# A minibinder against an isocitrate lyase/phosphoenolpyruvate mutase family protein

The target is an isocitrate lyase/phosphoenolpyruvate mutase family protein from Bacteroidota.

Target sequence: MKSQYEKAVLFKKLHDDKSTFIIPNPWDIASTKILSYFGFKALATSSAAYSFSQGVADNKLPIDNVLVHLEEIASATDLPVSADLGNGFYDTPEKIFETIKKAAKTGIVGASIEDVNSKLAYPLEFATERVSAAVEASRKLDFPFILTARADNYFIGNPDIKDTIKRLQAYQDAGADVLFAPGIKTLEDIQSILHEIDRPLNVLMGIKESNLNFDDLSNIGVKRISLGASLYRNAMTTFIETVKHINQYGEFDYADKSINANEIYNLFISNSNNS

Starting binder: MKTPFEIEQSLSELFHQLAHKAAFDSAEMRDGARQFDALVDNPEGTEDELKAEVVAIIADVLEKRNA

The two are predicted to dock like this:
């Protein structure tokens, strides 16, 4: 198993390199191992996917549950893991500093902090102070730690590209390593953001009504592509459809299309030298 | 019966809705959020009593606006 320091160096290199990479989102140990098997270079947790896997809405689990989850994911892979910390579980910059310190002890090598609480954005200067505190905590660690600042304008229903850019610029100036504005869907809007920032941009894909692919995003200079809860939702769509079919018709022929138990288990041993 | 965490979330939602209605700027949010953190670090009383304390925090911050 790679040390946290070794994972941190790899994660920083991914951001320093010119290449775009996908950072998919597991929600448990099994999905972590499966994603590692398929050759992704880094993983990110998703607060939404984890919360759904626990049977609750997003942002309904206390920090201690999330810290246990982070440790489980980071320990299940040799890949660097970045944590979706939501809004950091507290409002004040002092508490955000402490959140980053606690989360770093789980074995993760990066984290994201969003600028909303209860679907309401913090005032910009206050949100920027929160990012500054997260950056300060990150820089006091004895390994590289990638801090992603999220501007959640579009996720809370306020699709204001000008305010989004203003927030991302402030967070960049506060020292955020990566910038992220989930809910931006068009190549034109992504390019507008890229024109106005100097730091790497993360873009969320796996969203409905988007035709963008990896090459579209890579060609315009997107650094990192995350999938949020979309892998979880895709898997659960099949699960729910199968359950409804059993309930309605009493048929079990879905089993003919299922992978075998040995095929599942073989995905868990992906750390062999055959990559 | 709500857990302590569920009560805290209810209080946080109230705080943020009231701060938004009052159009808190960054200084007001900083002040209010620090008072809110102190409240939830050592909460005492019923949920209704704690909600009254949240309202009192908002009122305190607004009083300073007019000073």
């Amino acid at each position: 198993m790679k040390s946290q320091y070794e994972k941190a160096v790899l994660f920083k290199k991914l951001h320093d390199d010119k290449s775009t990479f996908i950072i998919p989102n597991p929600w448990d140990i099994a999905s972590t191992k499966i994603l590692s098997y398929f050759g992704f270079k880094a993983l990110a947790t998703s607060s939404a996917a984890y919360s759904f896997s626990q049977g609750v809405a997003d942002n309904k689990l206390p920090i201690d549950n999330v810290l246990v989850h982070l440790e489980e994911i980071a320990s299940a892979t040799d890949l660097p893991v970045s944590a979706d910390l939501g809004n950091g579980f507290y409002d004040t910059p002092e508490k955000i500093f402490e959140t980053i310190k606690k989360a770093a002890k789980t074995g993760i090598v990066g984290a994201s902090i969003e600028d909303v609480n209860s679907k309401l954005a913090y005032p910009l200067e206050f949100a920027t102070e929160r990012v500054s505190a997260a950056v300060e905590a990150s820089r006091k660690l004895d390994f590289p730690f990638i801090l992603t600042a999220r501007a959640d304008n579009y996720f809370i229903g306020n699709p204001d590209i000008k305010d989004t850019i203003k927030r991302l610029q402030a967070y960049q100036d506060a020292g955020a390593d990566v910038l992220f504005a989930p809910g931006i869907k068009t190549l034109e809007d992504i390019q507008s953001i890229l024109h106005e920032i100097d730091r790497p941009l993360n873009v969320l894909m796996g969203i409905k009504e988007s035709n963008l692919n990896f090459d579209d995003l890579s060609n315009i200079g997107v650094k990192r592509i995350s999938l949020g809860a979309s892998l979880y939702r895709n898997a659960m769509t099949t699960f729910i459809e199968t359950v409804k079919h059993i309930n309605q018709y009493g048929e079990f022929d879905y089993a003919d299309k299922s992978i075998n138990a040995n095929e599942i288990y073989n995905l868990f041993i992906s750390n062999s030298n055959n990559s | 019966m709500k857990t302590p965490f569920e009560i805290e979330q209810s209080l946080s939602e109230l705080f943020h809705q009231l701060a938004h209605k009052a159009a808190f700027d960054s200084a007001e949010m900083r002040d209010g959020a620090r008072q809110f953190d102190a409240l939830v670090d050592n909460p005492e009383g019923t949920e209704d009593e704690l909600k009254a304390e949240v309202v009192a925090i908002i009122a305190d911050v607004l009083e300073k606006r007019n000073a």

Every structure and binding outcome here is a computed prediction, and none has been measured in an experiment.

## Along the binder's two interface helices

Problem: Relative to the starting binder, would A33K be expected to raise or lower binding?

Solution: Lower it greatly, most likely. Binder Ala33, on helix 2, only grazes target Asp91, Thr92 and Phe126. With lysine there, the binder cannot be placed reliably, perhaps because a long, charged side chain has too little room. The starting binder remains the parent sequence, the best design so far, from which the next candidate is made.

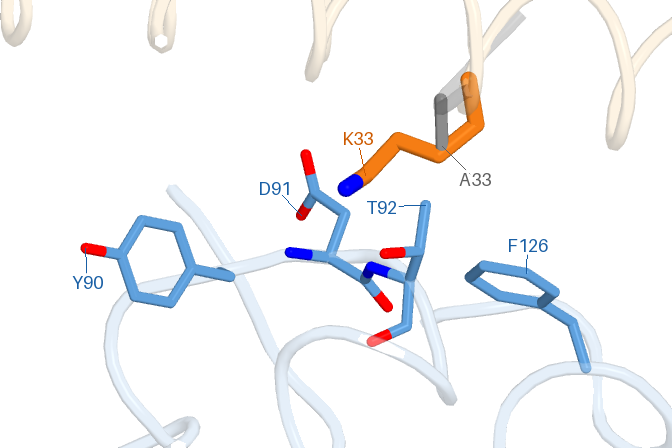
A33K overlaid on the parent's pose, with the old side chain gray, the new one orange, and target Tyr90, Asp91, Thr92 and Phe126 blue. Each close-up shows one of several predicted models, with close polar atoms joined by dashes; the text follows the consensus of the predictions, so the two can differ.

Problem: With E13A, does the binder become less sticky toward the target?

Solution: Yes, it is predicted to be less sticky, so Glu13 stays. Both side chains at this helix 1 position merely brush target Ser118, which leaves the loss unexplained.

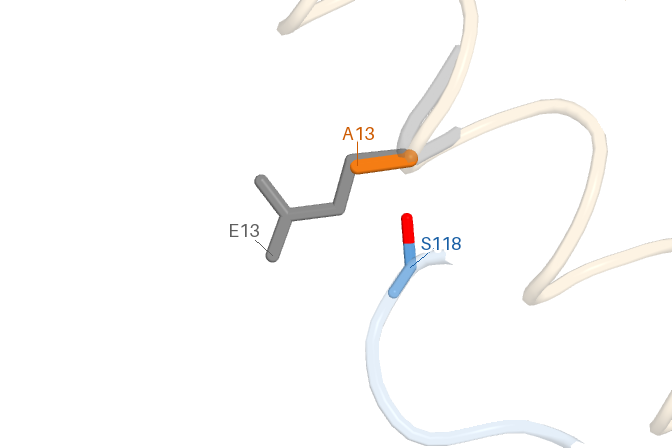
E13A beside target Ser118.

Problem: Does R30E compromise binding relative to the parent sequence?

Solution: Yes, predicted binding suffers severely. Binder Arg30, on helix 2, rests against target Phe126 and forms a salt bridge with target Glu129. The glutamate candidate has no dependable bound arrangement, plausibly because attraction to Glu129 turns into repulsion. Arg30 is kept.

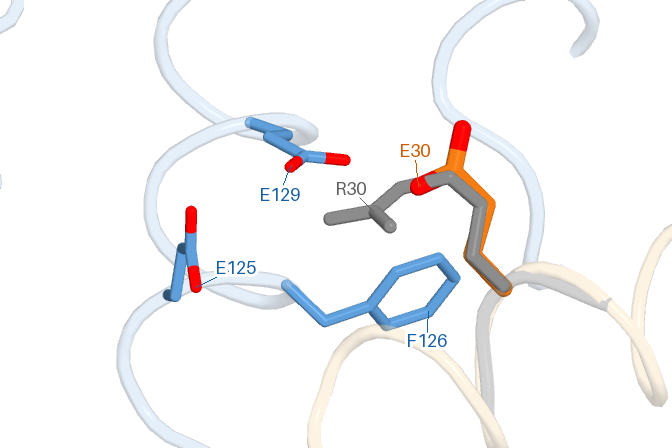
R30E overlaid on the parent's pose, with target Glu125, Phe126 and Glu129.

Problem: Does Q17D hurt or help binding?

Solution: It helps greatly in the prediction, and this candidate becomes the parent sequence. Residue 17, on helix 1, only skims target Leu120 before and after. Nearby, binder Glu13 gains a salt bridge with target Lys60, though that need not be the cause of the improvement.

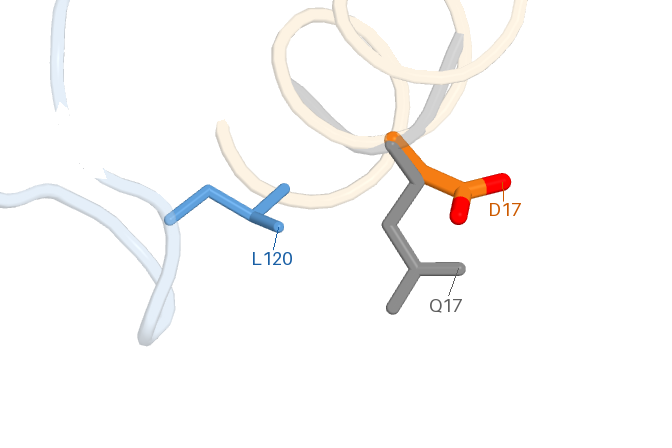
Q17D beside target Leu120.

Problem: After D41N, how well does the binder bind?

Solution: Probably about as well as before, and the parent sequence stands. Binder Asp41, on helix 2, forms a salt bridge with target Lys95, which the neutral asparagine hardly contacts. The bridge from binder Glu13 to target Lys60 also disappears, suggesting that neither charge pair is essential.

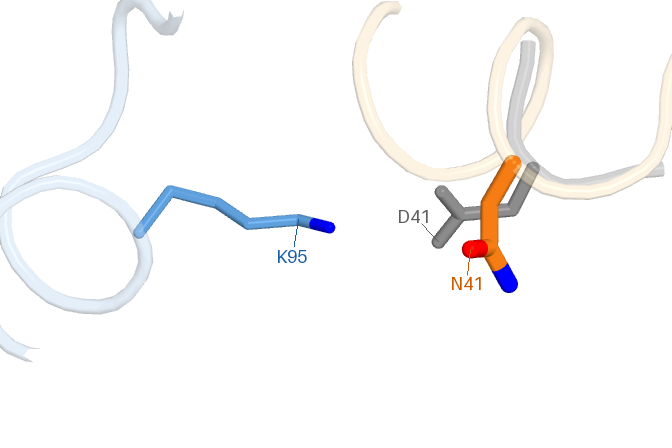
D41N beside target Lys95.

Problem: Relative to the parent sequence, would S26Y be expected to raise or lower binding?

Solution: Lower it sharply, most likely. Binder Ser26, on helix 2, nestles against target Glu125 and Phe126 and hydrogen-bonds to their backbone. Tyrosine still touches both but trades those bonds for one to target Glu129, while binder Arg30 gains a salt bridge with target Glu94. The new contacts apparently cannot replace a small hydroxyl group held close to the backbone, so Ser26 stays.

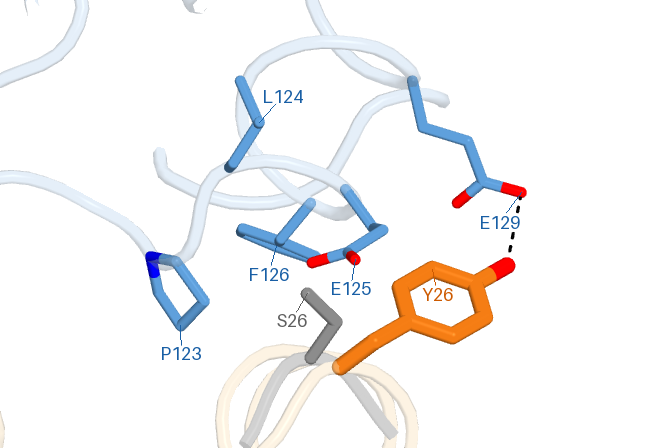
S26Y with target Pro123, Leu124, Glu125, Phe126 and Glu129.

## Helix 1 and the loop that follows it

Problem: Now that the parent sequence carries Q17D, does E13A make the binder less sticky?

Solution: No, it is predicted to be about equally sticky, and the substitution is not adopted. Alanine gives up the salt bridge with target Lys60 and only brushes target Ser118. That bridge therefore seems unlikely to explain the benefit of Q17D. Since E13A is harmful in the starting binder, its effect appears to depend on the surrounding sequence.

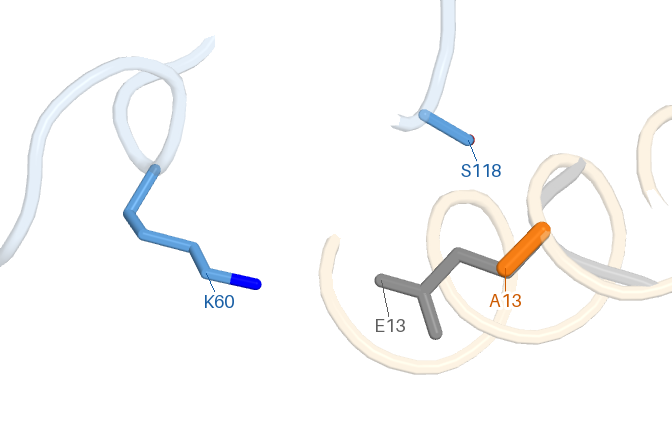
E13A with target Lys60 and Ser118.

Problem: Does H16I compromise binding relative to the parent sequence?

Solution: No, it is a predicted improvement and is carried forward. Binder His16 hydrogen-bonds to target Asp91 and Asn117 and lies against Asn117 and Tyr122. Isoleucine loses those bonds but fits against target Asn117, Leu120 and Tyr122, while binder Ser12 picks up a hydrogen bond to Asn117. The leucine and tyrosine probably make this patch better suited to a nonpolar partner.

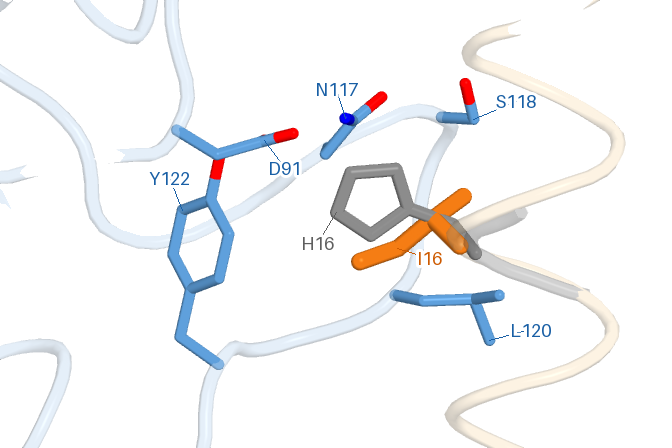
H16I with target Asp91, Asn117, Ser118, Leu120 and Tyr122.

Problem: Does F24L hurt or help binding?

Solution: It hurts predicted binding, so Phe24 stays. In this binder loop, either residue makes only glancing contact with target Pro123. Binder Met29 even gains contact with target Tyr122, so the contacts do not account for the decline.

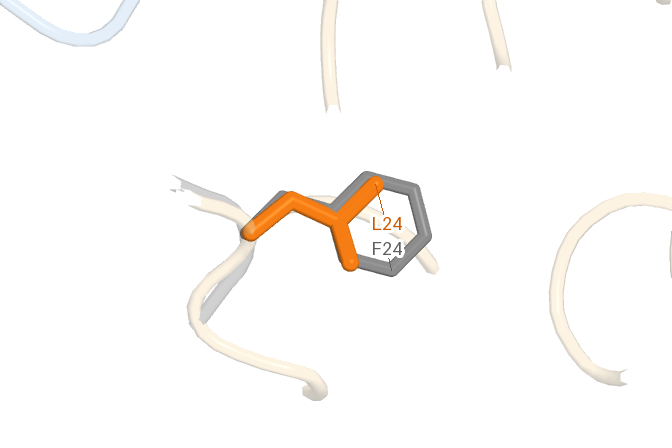
F24L, with no target residue near enough to draw.

Problem: After F5Q, how well does the binder bind?

Solution: Probably less well than before. Binder Phe5, on helix 1, lies across target Lys60, Leu61 and Pro62. Glutamine retains only Pro62, and binder Gln9 loses its hydrogen bond to the backbone of target Asn59. A flat ring may cover this target loop better than a flexible chain does. The candidate is set aside.

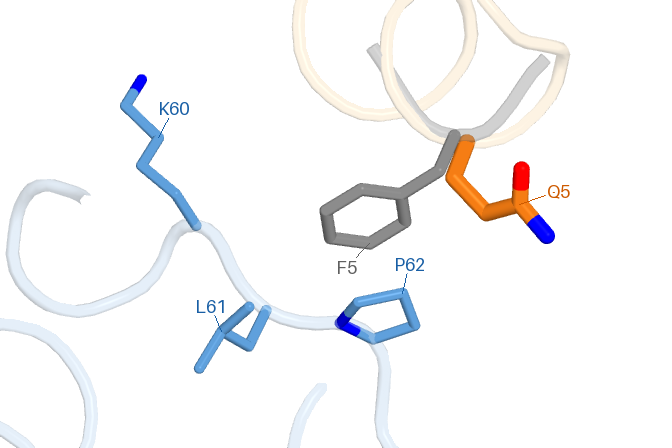
F5Q with target Lys60, Leu61 and Pro62.

## Around target Thr92 and across to helix 1

Problem: Relative to the parent sequence, would R34N be expected to raise or lower binding?

Solution: Neither; it would likely leave binding about the same. Binder Arg34, on helix 2, forms a salt bridge with target Glu94, whereas asparagine scarcely reaches Thr92 and Glu94. The bridge appears dispensable, and the parent sequence is unchanged.

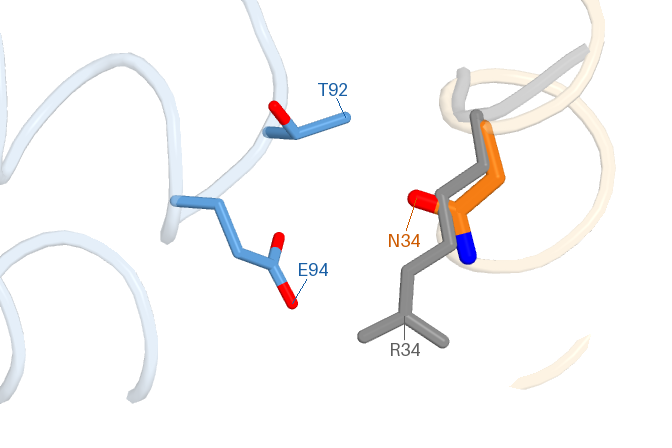
R34N with target Thr92 and Glu94.

Problem: With H20V and A33Y together, does the binder become less sticky?

Solution: Yes, far less sticky in the prediction, and neither substitution is kept. Binder His20, on helix 1, leans on target Leu120, whereas valine only grazes target Ala121. Tyrosine at position 33 presses against target Asp91, Thr92, Tyr122 and Phe126, where alanine makes little contact.

Elsewhere, binder Ser26 swaps its bonds to the backbone of target Glu125 and Phe126 for one to Glu129. Binder Glu13 leaves target Lys60 for Ser118, and binder Asp37 gains a salt bridge with target Lys95. Bulk at position 33 may displace helix 2, which would agree with A33K, but the effect of H20V cannot be separated out.

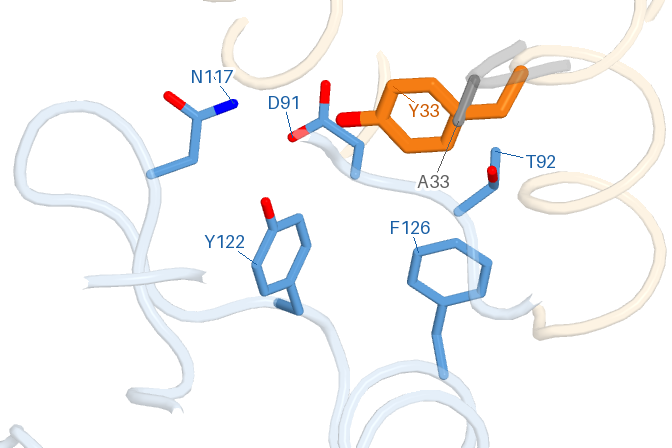
A33Y with target Asp91, Thr92, Asn117, Tyr122 and Phe126.

Problem: Do F5H and D37S together compromise binding relative to the parent sequence?

Solution: No, they improve predicted binding, and both join the parent sequence. Binder His5 keeps phenylalanine's contact with target Pro62 and replaces the packing against Lys60 and Leu61 with a hydrogen bond to the Lys60 backbone. On helix 2, binder Asp37 hydrogen-bonds to target Thr92 and sits against Thr92 and Lys95, while serine only skims them. The new backbone bond may help, as may removing a negative charge near target Asp91, but neither substitution is tested alone.

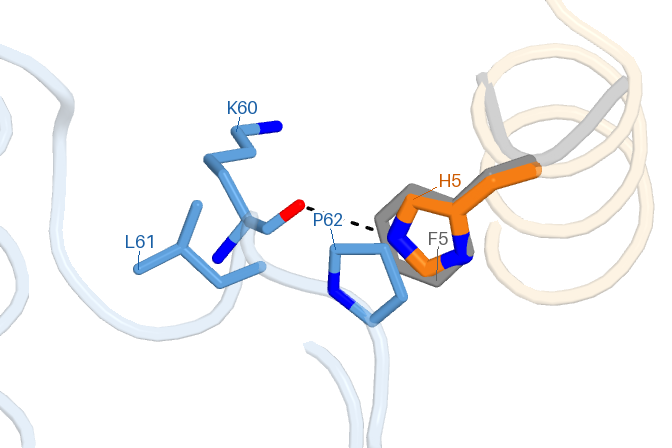
F5H with target Lys60, Leu61 and Pro62.

Problem: Does combining Q9D with D41Q hurt or help binding?

Solution: It is expected to hurt, and the candidate is dropped. Binder Gln9, on helix 1, hydrogen-bonds to the backbone of target Asn59 and rests on Lys60, while the shorter aspartate hardly reaches either. Binder residue 41 loses its salt bridge with target Lys95 and finds no lasting contact, and binder Ile16 no longer lies against target Tyr122. Since D41N is tolerated, Q9D is the likelier cause, though this pair cannot establish that.

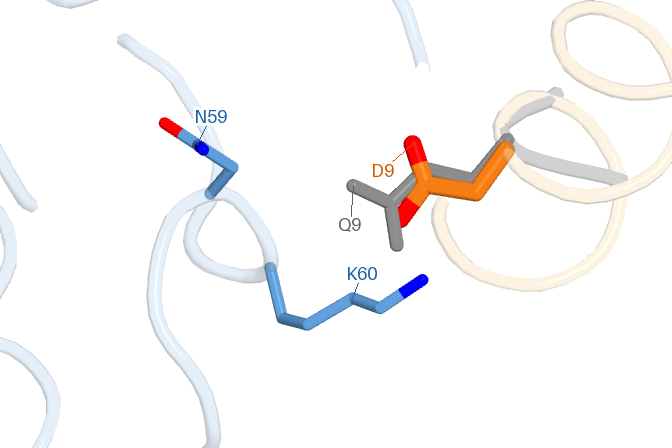
Q9D with target Asn59 and Lys60.

Problem: After R34L, how well does the binder bind?

Solution: Probably about as well as before, so Arg34 stays. Leucine exchanges the salt bridge with target Glu94 for packing against target Thr92. Together with R34N, this suggests that the position accepts charged, polar and nonpolar side chains.

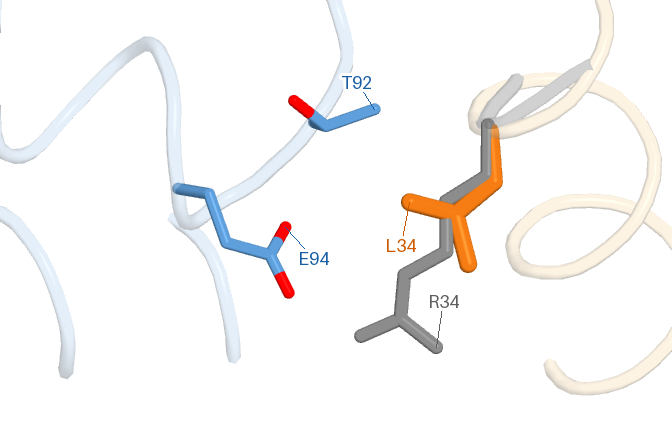
R34L with target Thr92 and Glu94.

## The whole interface

The best design carries F5H, H16I, Q17D and D37S. It is predicted to bind far better than the starting binder, with a confidently modelled interface.

Final binder: MKTPHEIEQSLSELFIDLAHKAAFDSAEMRDGARQFSALVDNPEGTEDELKAEVVAIIADVLEKRNA

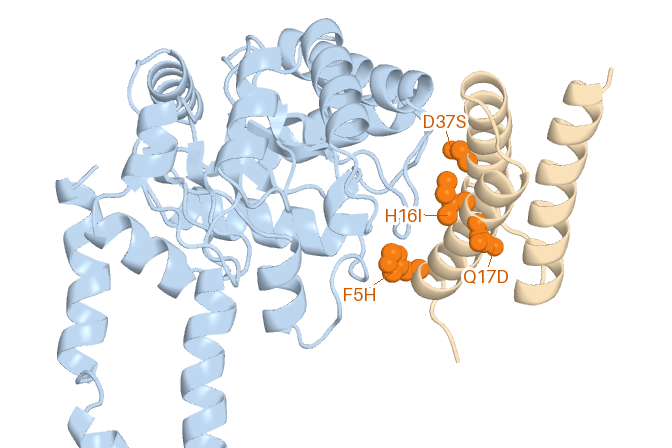
The final complex, with the target pale blue, the binder pale orange, and side chains that differ from the start as orange spheres.

On binder helix 1, the predictions favor a ring at position 5 against target Pro62, and nonpolar isoleucine at 16 against target Leu120 and Tyr122. They strongly favor aspartate over glutamine at 17, for reasons the contacts leave open. Paired substitutions give weaker support for keeping binder Gln9, which reaches the backbone of target Asn59, and binder His20, which meets target Leu120. In the binder's loop, phenylalanine is preferred to leucine at 24.

On helix 2, they favor a small hydrogen-bonding serine at 26 for the backbone of target Glu125 and Phe126, positively charged arginine at 30 for target Phe126 and Glu129, and compact alanine at 33. Serine suits position 37, at least alongside His5, while the salt bridges from binder positions 13, 34 and 41 each appear dispensable once Asp17 is present. The changes to avoid most, by these predictions, are a negative charge at 30 and bulky side chains at 26 or 33, even when they add contacts.